Substitutions in a minibinder against FliS

The target is the bacterial flagellar secretion chaperone FliS.

Target sequence: MDQRRHAERTYHSVRVKTASGPRVILMFYEGGLKAAGLAKRKIIEGNIREAYKYRGKLLCVLSGLLSSLTVEAGHKEVNSFLFLYSYMSKLAREAQIDKQDHASFDEIMRILTELRSSWQRMLVDNGIV

Starting binder sequence: MSEEEEEKVDKAMDVLGDIDAAKYMYEDGIITKEEYEKFLAENEEDKKEYKKIFKKFVFGESEEEEE

Predicted complex (target, then binder):
């Protein structure tokens, strides 16, 4: 009973390998939050070139997050991450940097904050830290 | 992850992000075609190096995705 059920759980949980490792994903969330905040700040300041650079860094982070999901993972939760990463990428790419369009980055930061919190809780709950 | 690895990944994101920024600045008319092509030429080797570093970090050290 317990031995067989435990072995099956261990096998499945051990085989849920993100390509980037769990702490790396957290690092991407934190890096993305920082880049999105800086992009917003530069848009507000009218520093167009710097805003493009920080948006570029944010898009690189999101690309990394999207790529990390190409490894087989859970079911419904994977689809939610895929949707949110793609949605944030679209928001960032479509932001009109030269027209004080900084609201998209507020939405991106909101989403990344929630993702980071959910990811941290999952790591704690699964003893990954 | 070591401090050295974190620094390399952060540099990779900066380099790749700057390349993305240059592309969109050119497409949006913020920089000229000449400026964009000069940027690409000046950053060709860094792009190759840091793209490999970024992929290795994203996909882990154990395996490369493909050739």
């Amino acid at each position: 009973m317990d031995q067989r059920r435990h072995a099956e759980r261990t096998y499945h949980s051990v085989r849920v390998k993100t390509a980037s490792g769990p702490r790396v994903i957290l690092m991407f969330y934190e890096g993305g939050l920082k880049a999105a905040g800086l992009a917003k700040r530069k848009i507000i300041e009218g520093n167009i070139r710097e805003a493009y650079k920080y948006r570029g860094k944010l898009l690189c982070v999101l690309s990394g997050l999207l790529s990390s999901l190409t490894v087989e993972a859970g079911h419904k939760e994977v689809n939610s991450f895929l949707f949110l990463y793609s949605y944030m990428s679209k928001l960032a790419r479509e932001a009109q940097i030269d027209k004080q369009d900084h609201a998209s980055f507020d939405e991106i930061m909101r989403i990344l904050t929630e993702l980071r919190s959910s990811w941290q809780r999952m790591l704690v709950d699964n003893g990954i830290v | 992850m070591s401090e050295e690895e974190e620094e390399k990944v952060d540099k990779a994101m900066d380099v790749l992000g700057d390349i993305d920024a240059a592309k969109y600045m050119y497409e949006d008319g913020i920089i000229t075609k000449e400026e964009y092509e000069k940027f690409l030429a000046e950053n060709e080797e860094d792009k190759k190096e840091y793209k490999k570093i970024f992929k290795k970090f994203v996909f882990g050290e154990s395996e490369e995705e493909e050739e």

All structures and binding effects described here are computed, not measured in an experiment.

Round 1. The binder takes glutamine in place of Glu35, a second-helix residue that only grazes the target's Arg49. The modelled interaction is essentially unchanged, and the starting design remains the running best. Gln35 makes no lasting contact, so the charge here seems dispensable.

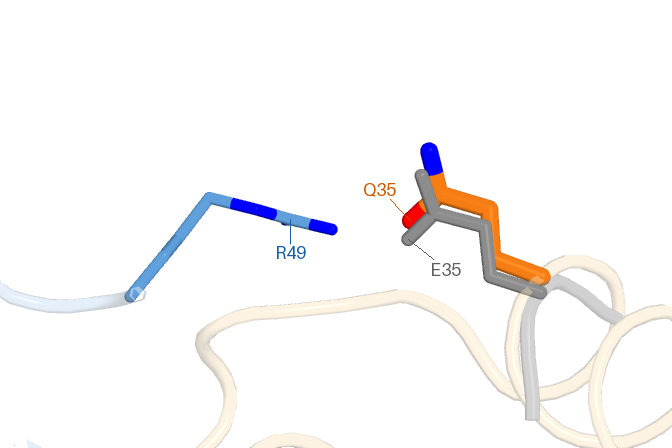
Glutamine in place of Glu35 near Arg49, with the old side chain gray, the new one orange and target residues blue. Here and below, any dashes link polar atoms that lie close in one sampled model; a bond that most other predictions lack is treated as absent in the text.

Round 2. Glutamate goes in place of the binder's Asp14, which forms a salt bridge from the first helix to the target's Lys57. Predicted binding stays about level, and the substitution is not kept. The bridge disappears, perhaps cheaply because the binder's Asp10 also pairs with that lysine.

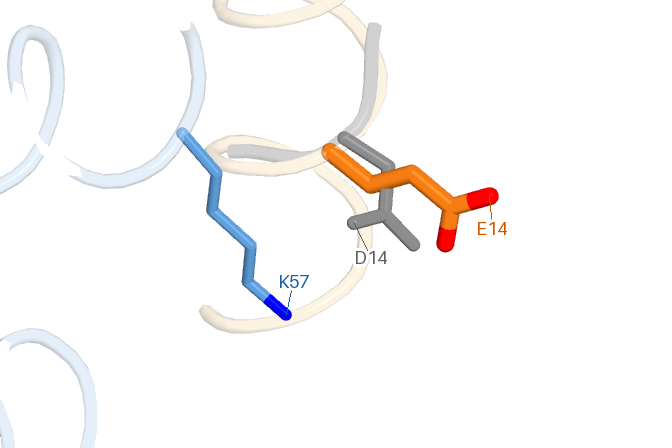
Glutamate in place of Asp14, with target Lys57.

Round 3. Leucine is tried in place of Phe54, which reaches from the binder's second helix to the target's Phe28, Cys60 and Gly64. The calculation disfavors it. Leu54 finds no steady partner, and the binder's Phe57 loses hold of target Val24 and Met27. The smaller side chain probably cannot fill the space the ring occupies.

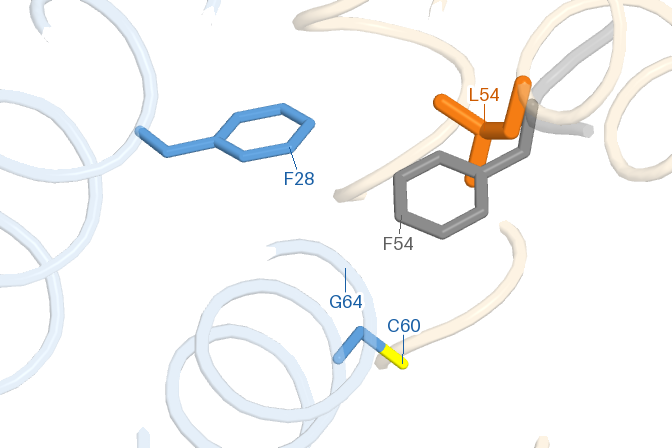
Leucine in place of Phe54, with target Phe28, Cys60 and Gly64.

Round 4. The binder receives leucine in place of Tyr24, a first-helix residue lying against the target's Tyr52 and Arg93. The modelled interaction gets much weaker. Leu24 merely brushes target Arg55, Gly56 and Leu59, while the binder's Asp10 and Met13 lose target Lys57. A long aromatic side chain seems needed to span this site.

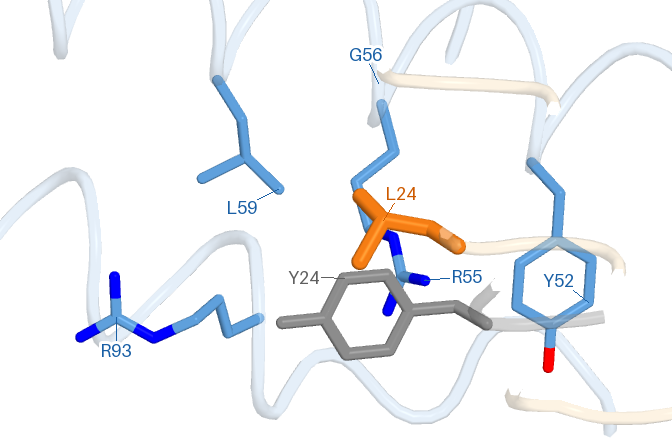
Leucine in place of Tyr24, with target Tyr52, Arg55, Gly56, Leu59 and Arg93.

Round 5. Phenylalanine goes in place of the binder's Gly17, in the first helix, which lightly touches the target's Lys53, Gly56 and Lys57. This is predicted to weaken binding. The ring reaches target Phe28, Cys60 and Val61, but the binder shifts and its Asp10 loses the bridge to Lys57. Glycine likely allows a close approach that a bulky residue prevents.

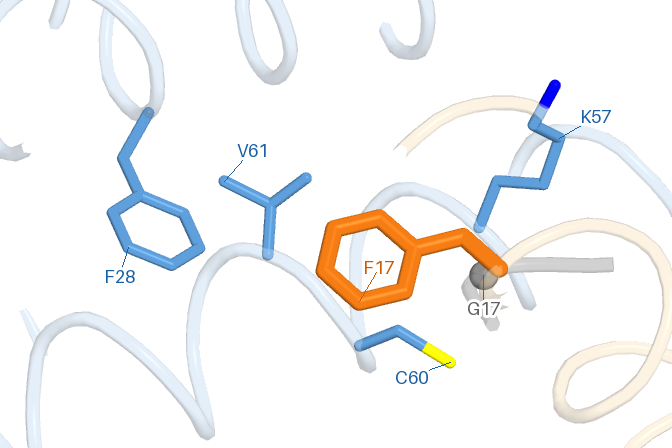
Phenylalanine in place of Gly17, with the old binder laid onto the new pose beside target Phe28, Lys57, Cys60 and Val61.

Round 6. Alanine is tried in place of Phe57, which rests from the binder's second helix on the target's Val24, Met27 and Phe28. The calculation favors the substitution, and this design becomes the running best. Ala57 only skims target Ser20 and Val24. The contacts do not explain the gain, though the ring may have crowded this end of the interface.

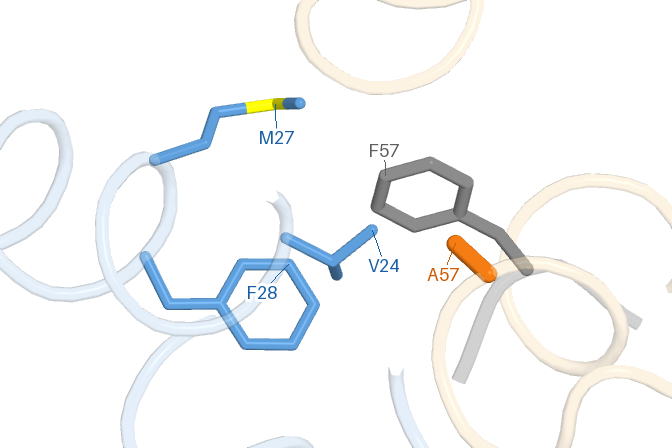
Alanine in place of Phe57, with target Val24, Met27 and Phe28.

Round 7. The binder's loop takes valine in place of Ile30, which leans on the target's Tyr52. The calculation shows no clear preference, so isoleucine stays. Val30 holds Tyr52, touches target Ile48 and makes a backbone hydrogen bond with target Arg49. Either branched hydrophobic residue appears to fit.

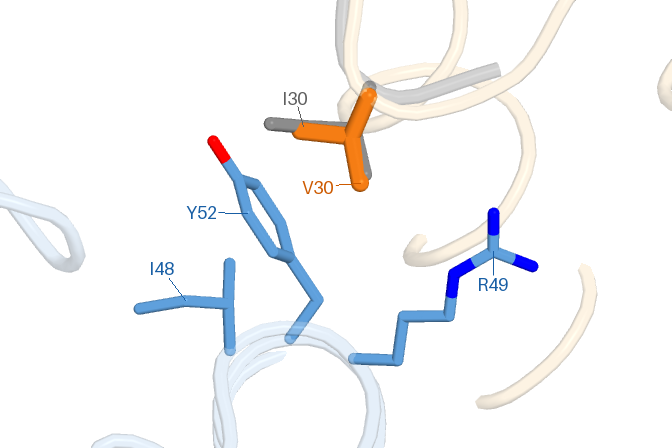
Valine in place of Ile30, with target Ile48, Arg49 and Tyr52.

Round 8. Leucine goes in place of the binder's Gly17, which sits close to the target's Lys53, Gly56, Lys57 and Cys60 with little contact. Predicted binding falls sharply. Leu17 meets target Cys60 and Val61, but the binder shifts, its Met1 and Glu6 leave target Met27, and its Asp10 leaves Lys57. As with phenylalanine, the bulk probably pushes the helix out of position.

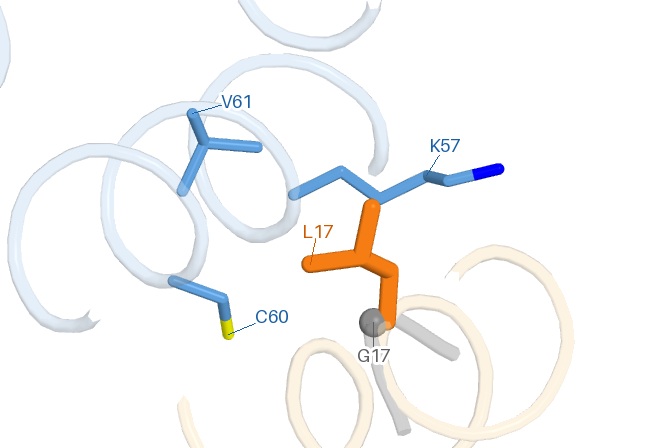
Leucine in place of Gly17, with the old binder laid onto the new pose beside target Lys57, Cys60 and Val61.

Round 9. Leucine is tried in place of Asp28, which ends the binder's first helix and both touches and hydrogen-bonds to the target's Tyr52. The calculation strongly disfavors it. Leu28 still lies against the tyrosine but cannot supply the hydrogen bond, and the binder's Asp10 and Met13 again lose target Lys57. The polar link may help align the whole helix.

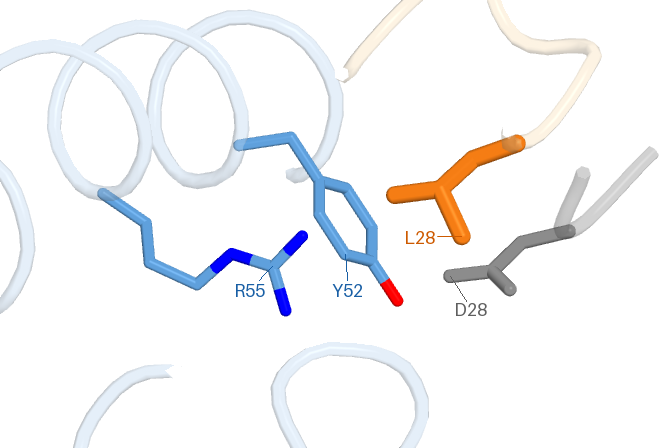
Leucine in place of Asp28, with target Tyr52 and Arg55.

Round 10. The first helix of the binder takes leucine in place of Met25, which lies across the target's Arg49 and Tyr52. The modelled interaction becomes far weaker. Leu25 retains only Tyr52, and distant contacts fail too, including binder Met1 with target Met27. Methionine's longer, flexible chain plausibly reaches where branched leucine cannot.

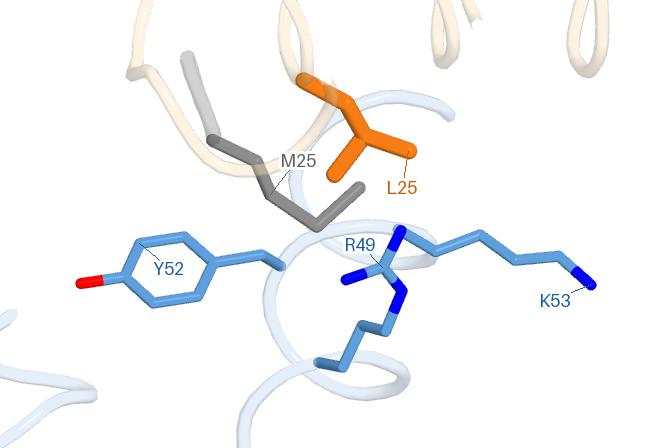
Leucine in place of Met25, with target Arg49, Tyr52 and Lys53.

Round 11. Isoleucine goes in place of the binder's Asp20, a first-helix residue facing the target's Gly56. The modelled interaction gets stronger, making this design, which also carries Ala57, the running best. Ile20 covers target Gly56, Leu59 and Cys60. The binder's Asp18 gains a salt bridge to target Lys53, while its Tyr24 picks up Leu59 and loses a hydrogen bond to target Arg93. This nonpolar patch likely suits a hydrocarbon better than a carboxylate.

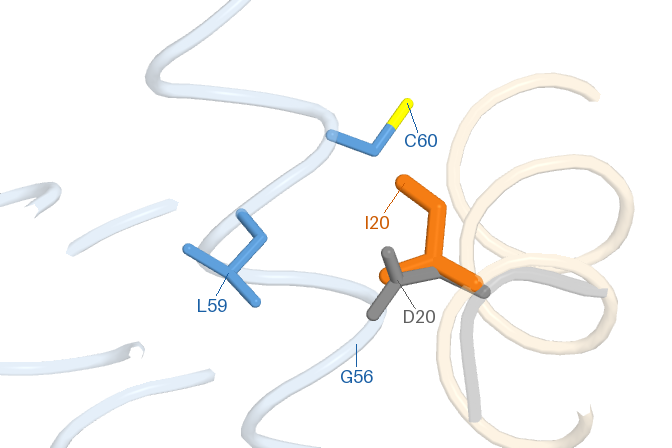
Isoleucine in place of Asp20, with target Gly56, Leu59 and Cys60.

Round 12. Glycine is tried in place of the binder's Ala21, whose methyl group meets the target's Tyr52 from the first helix. Predicted binding hardly moves, and alanine is retained. Gly21 only grazes target Tyr52 and Gly56, and the bridge from binder Asp18 to target Lys53 goes. Apparently neither the methyl nor that bridge is essential.

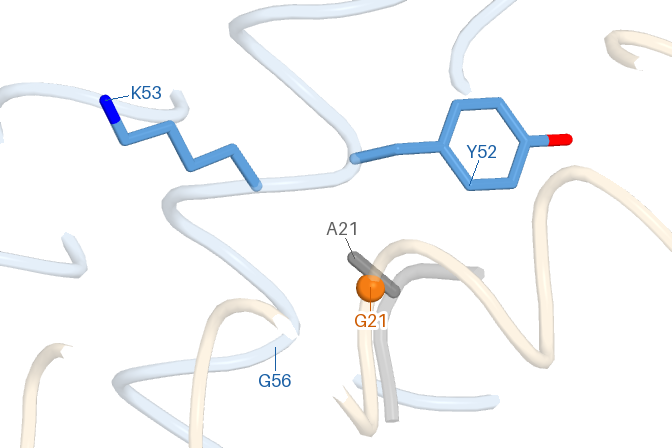
Glycine in place of Ala21, with target Tyr52, Lys53 and Gly56.

Round 13. The binder receives glutamine in place of Met13, which contacts the target's Phe28, Lys57 and Val61 from the first helix. The calculation rates the two about equally, so methionine stays. Gln13 trades Phe28 for target Cys60 and keeps the others, suggesting that length matters more than polarity here.

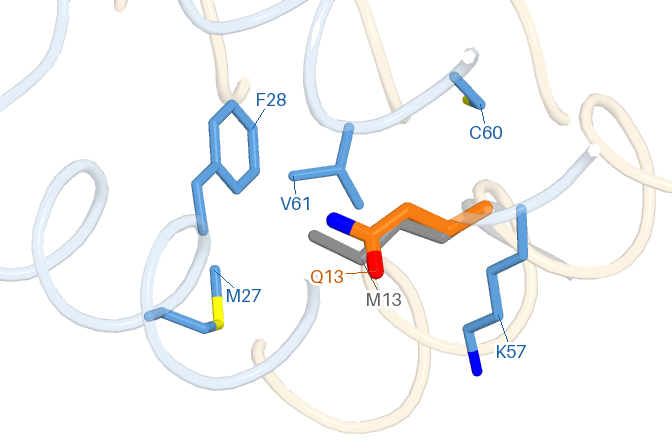
Glutamine in place of Met13, with target Met27, Phe28, Lys57, Cys60 and Val61.

Round 14. Phenylalanine goes in place of Glu6, early in the binder's first helix, which pairs with the target's Arg23 and touches its Met27. The modelled interaction holds steady, and the running best stands. Phe6 lies on target Arg23, Val24 and Met27, while the binder's Met1 loses Met27. New packing may simply offset what is lost.

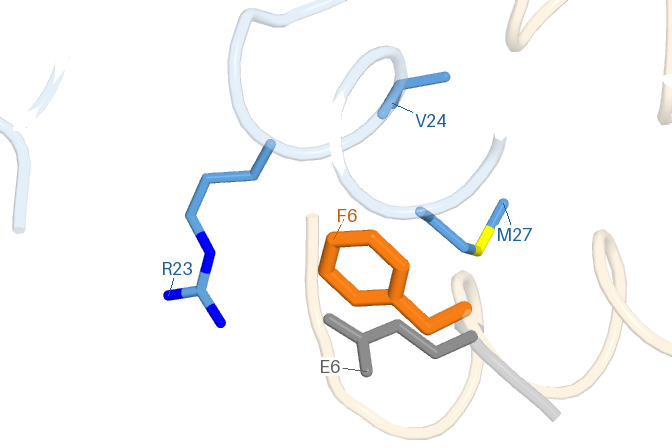
Phenylalanine in place of Glu6, with target Arg23, Val24 and Met27.

Round 15. Lysine is tried in place of Phe59, which touches the target's Ser67 from the end of the binder's second helix. No real change in binding is predicted, and the substitution is dropped. Lys59 makes no persistent contact, so the ring probably contributes little.

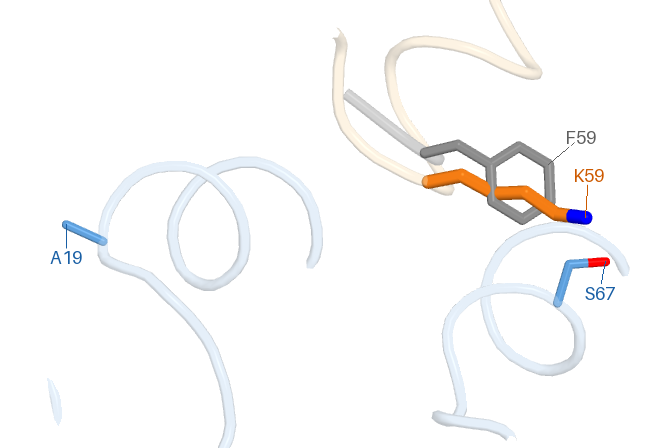
Lysine in place of Phe59, with target Ala19 and Ser67.

Round 16. Glutamate again goes in place of the binder's Asp14, now alongside Ala57 and Ile20, where the aspartate touches and pairs with the target's Lys57. The calculation is indifferent, and aspartate remains. This time Glu14 bridges both target Lys53 and Lys57. Taken with round 2, this suggests that salt bridges from this position add little.

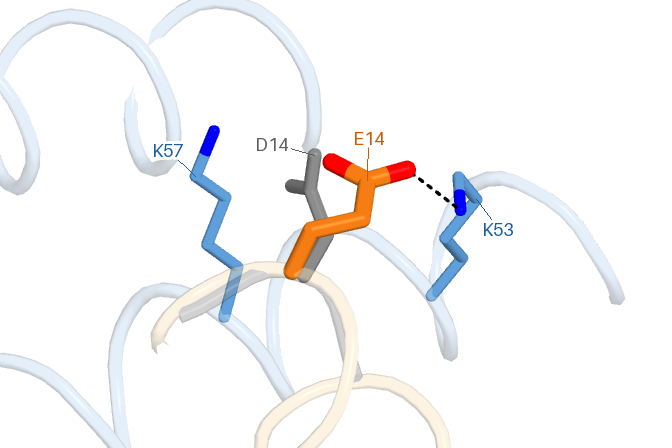
Glutamate in place of Asp14, with target Lys53 and Lys57.

Round 17. The binder's loop takes glutamate in place of Ile31, which has only glancing contact with the target's Arg49. The substitution is heavily disfavored by the calculation. No reliable bound arrangement emerges, so new contacts cannot be read. Isoleucine may support the binder's own fold between its helices, but this is uncertain.

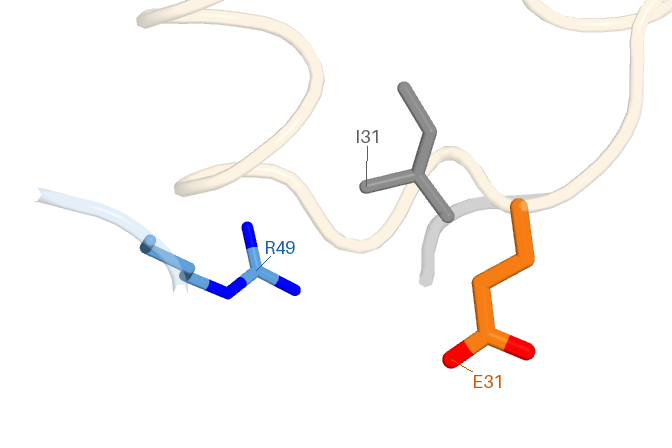
Glutamate in place of Ile31, with the variant laid onto the earlier design's pose beside target Arg49.

Round 18. Histidine is tried in place of the binder's Glu6, the partner of the target's Arg23 and Met27. Predicted binding is much the same, so glutamate stays. His6 keeps only Met27. Since both histidine and phenylalanine are tolerated, the salt bridge looks optional.

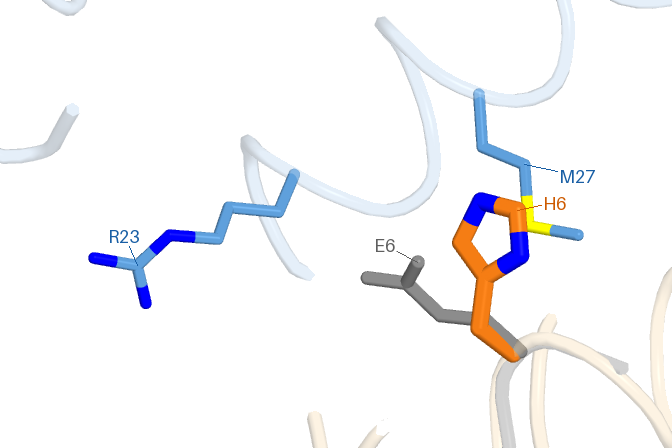
Histidine in place of Glu6, with target Arg23 and Met27.

The best design overall comes from round 11 and carries alanine in place of Phe57 and isoleucine in place of Asp20. It is predicted to bind more strongly than the start, with a confidently modelled interface.

Final binder sequence: MSEEEEEKVDKAMDVLGDIIAAKYMYEDGIITKEEYEKFLAENEEDKKEYKKIFKKAVFGESEEEEE

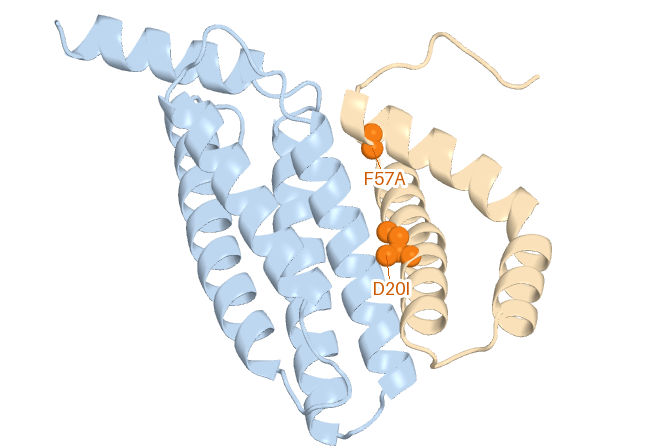
The whole final complex, with the target pale blue, the binder pale orange and the side chains that differ from the start as orange spheres.

Against FliS, the predictions favor a binder helix lying close along the target's Tyr52 to Cys60. Around target Tyr52, they favor an aromatic residue at binder position 24, a hydrogen-bonding aspartate at 28 and a long, flexible methionine at 25; leucine serves poorly at each. Binder position 20 benefits from a branched hydrophobic side chain over target Gly56, Leu59 and Cys60, while position 17 does best as glycine among the residues tried. On the binder's second helix, the predictions favor phenylalanine at 54, against target Phe28, Cys60 and Gly64, and a small residue at 57.

Binder positions 6, 13, 14, 21, 30, 35 and 59 tolerate the substitutions tried. The bridge from binder Asp10 to target Lys57 vanishes in several disfavored designs, so it may signal a well-seated helix, although it is never tested directly. The predictions argue against bulk at binder position 17, glutamate at 31, and assuming that more contact always helps.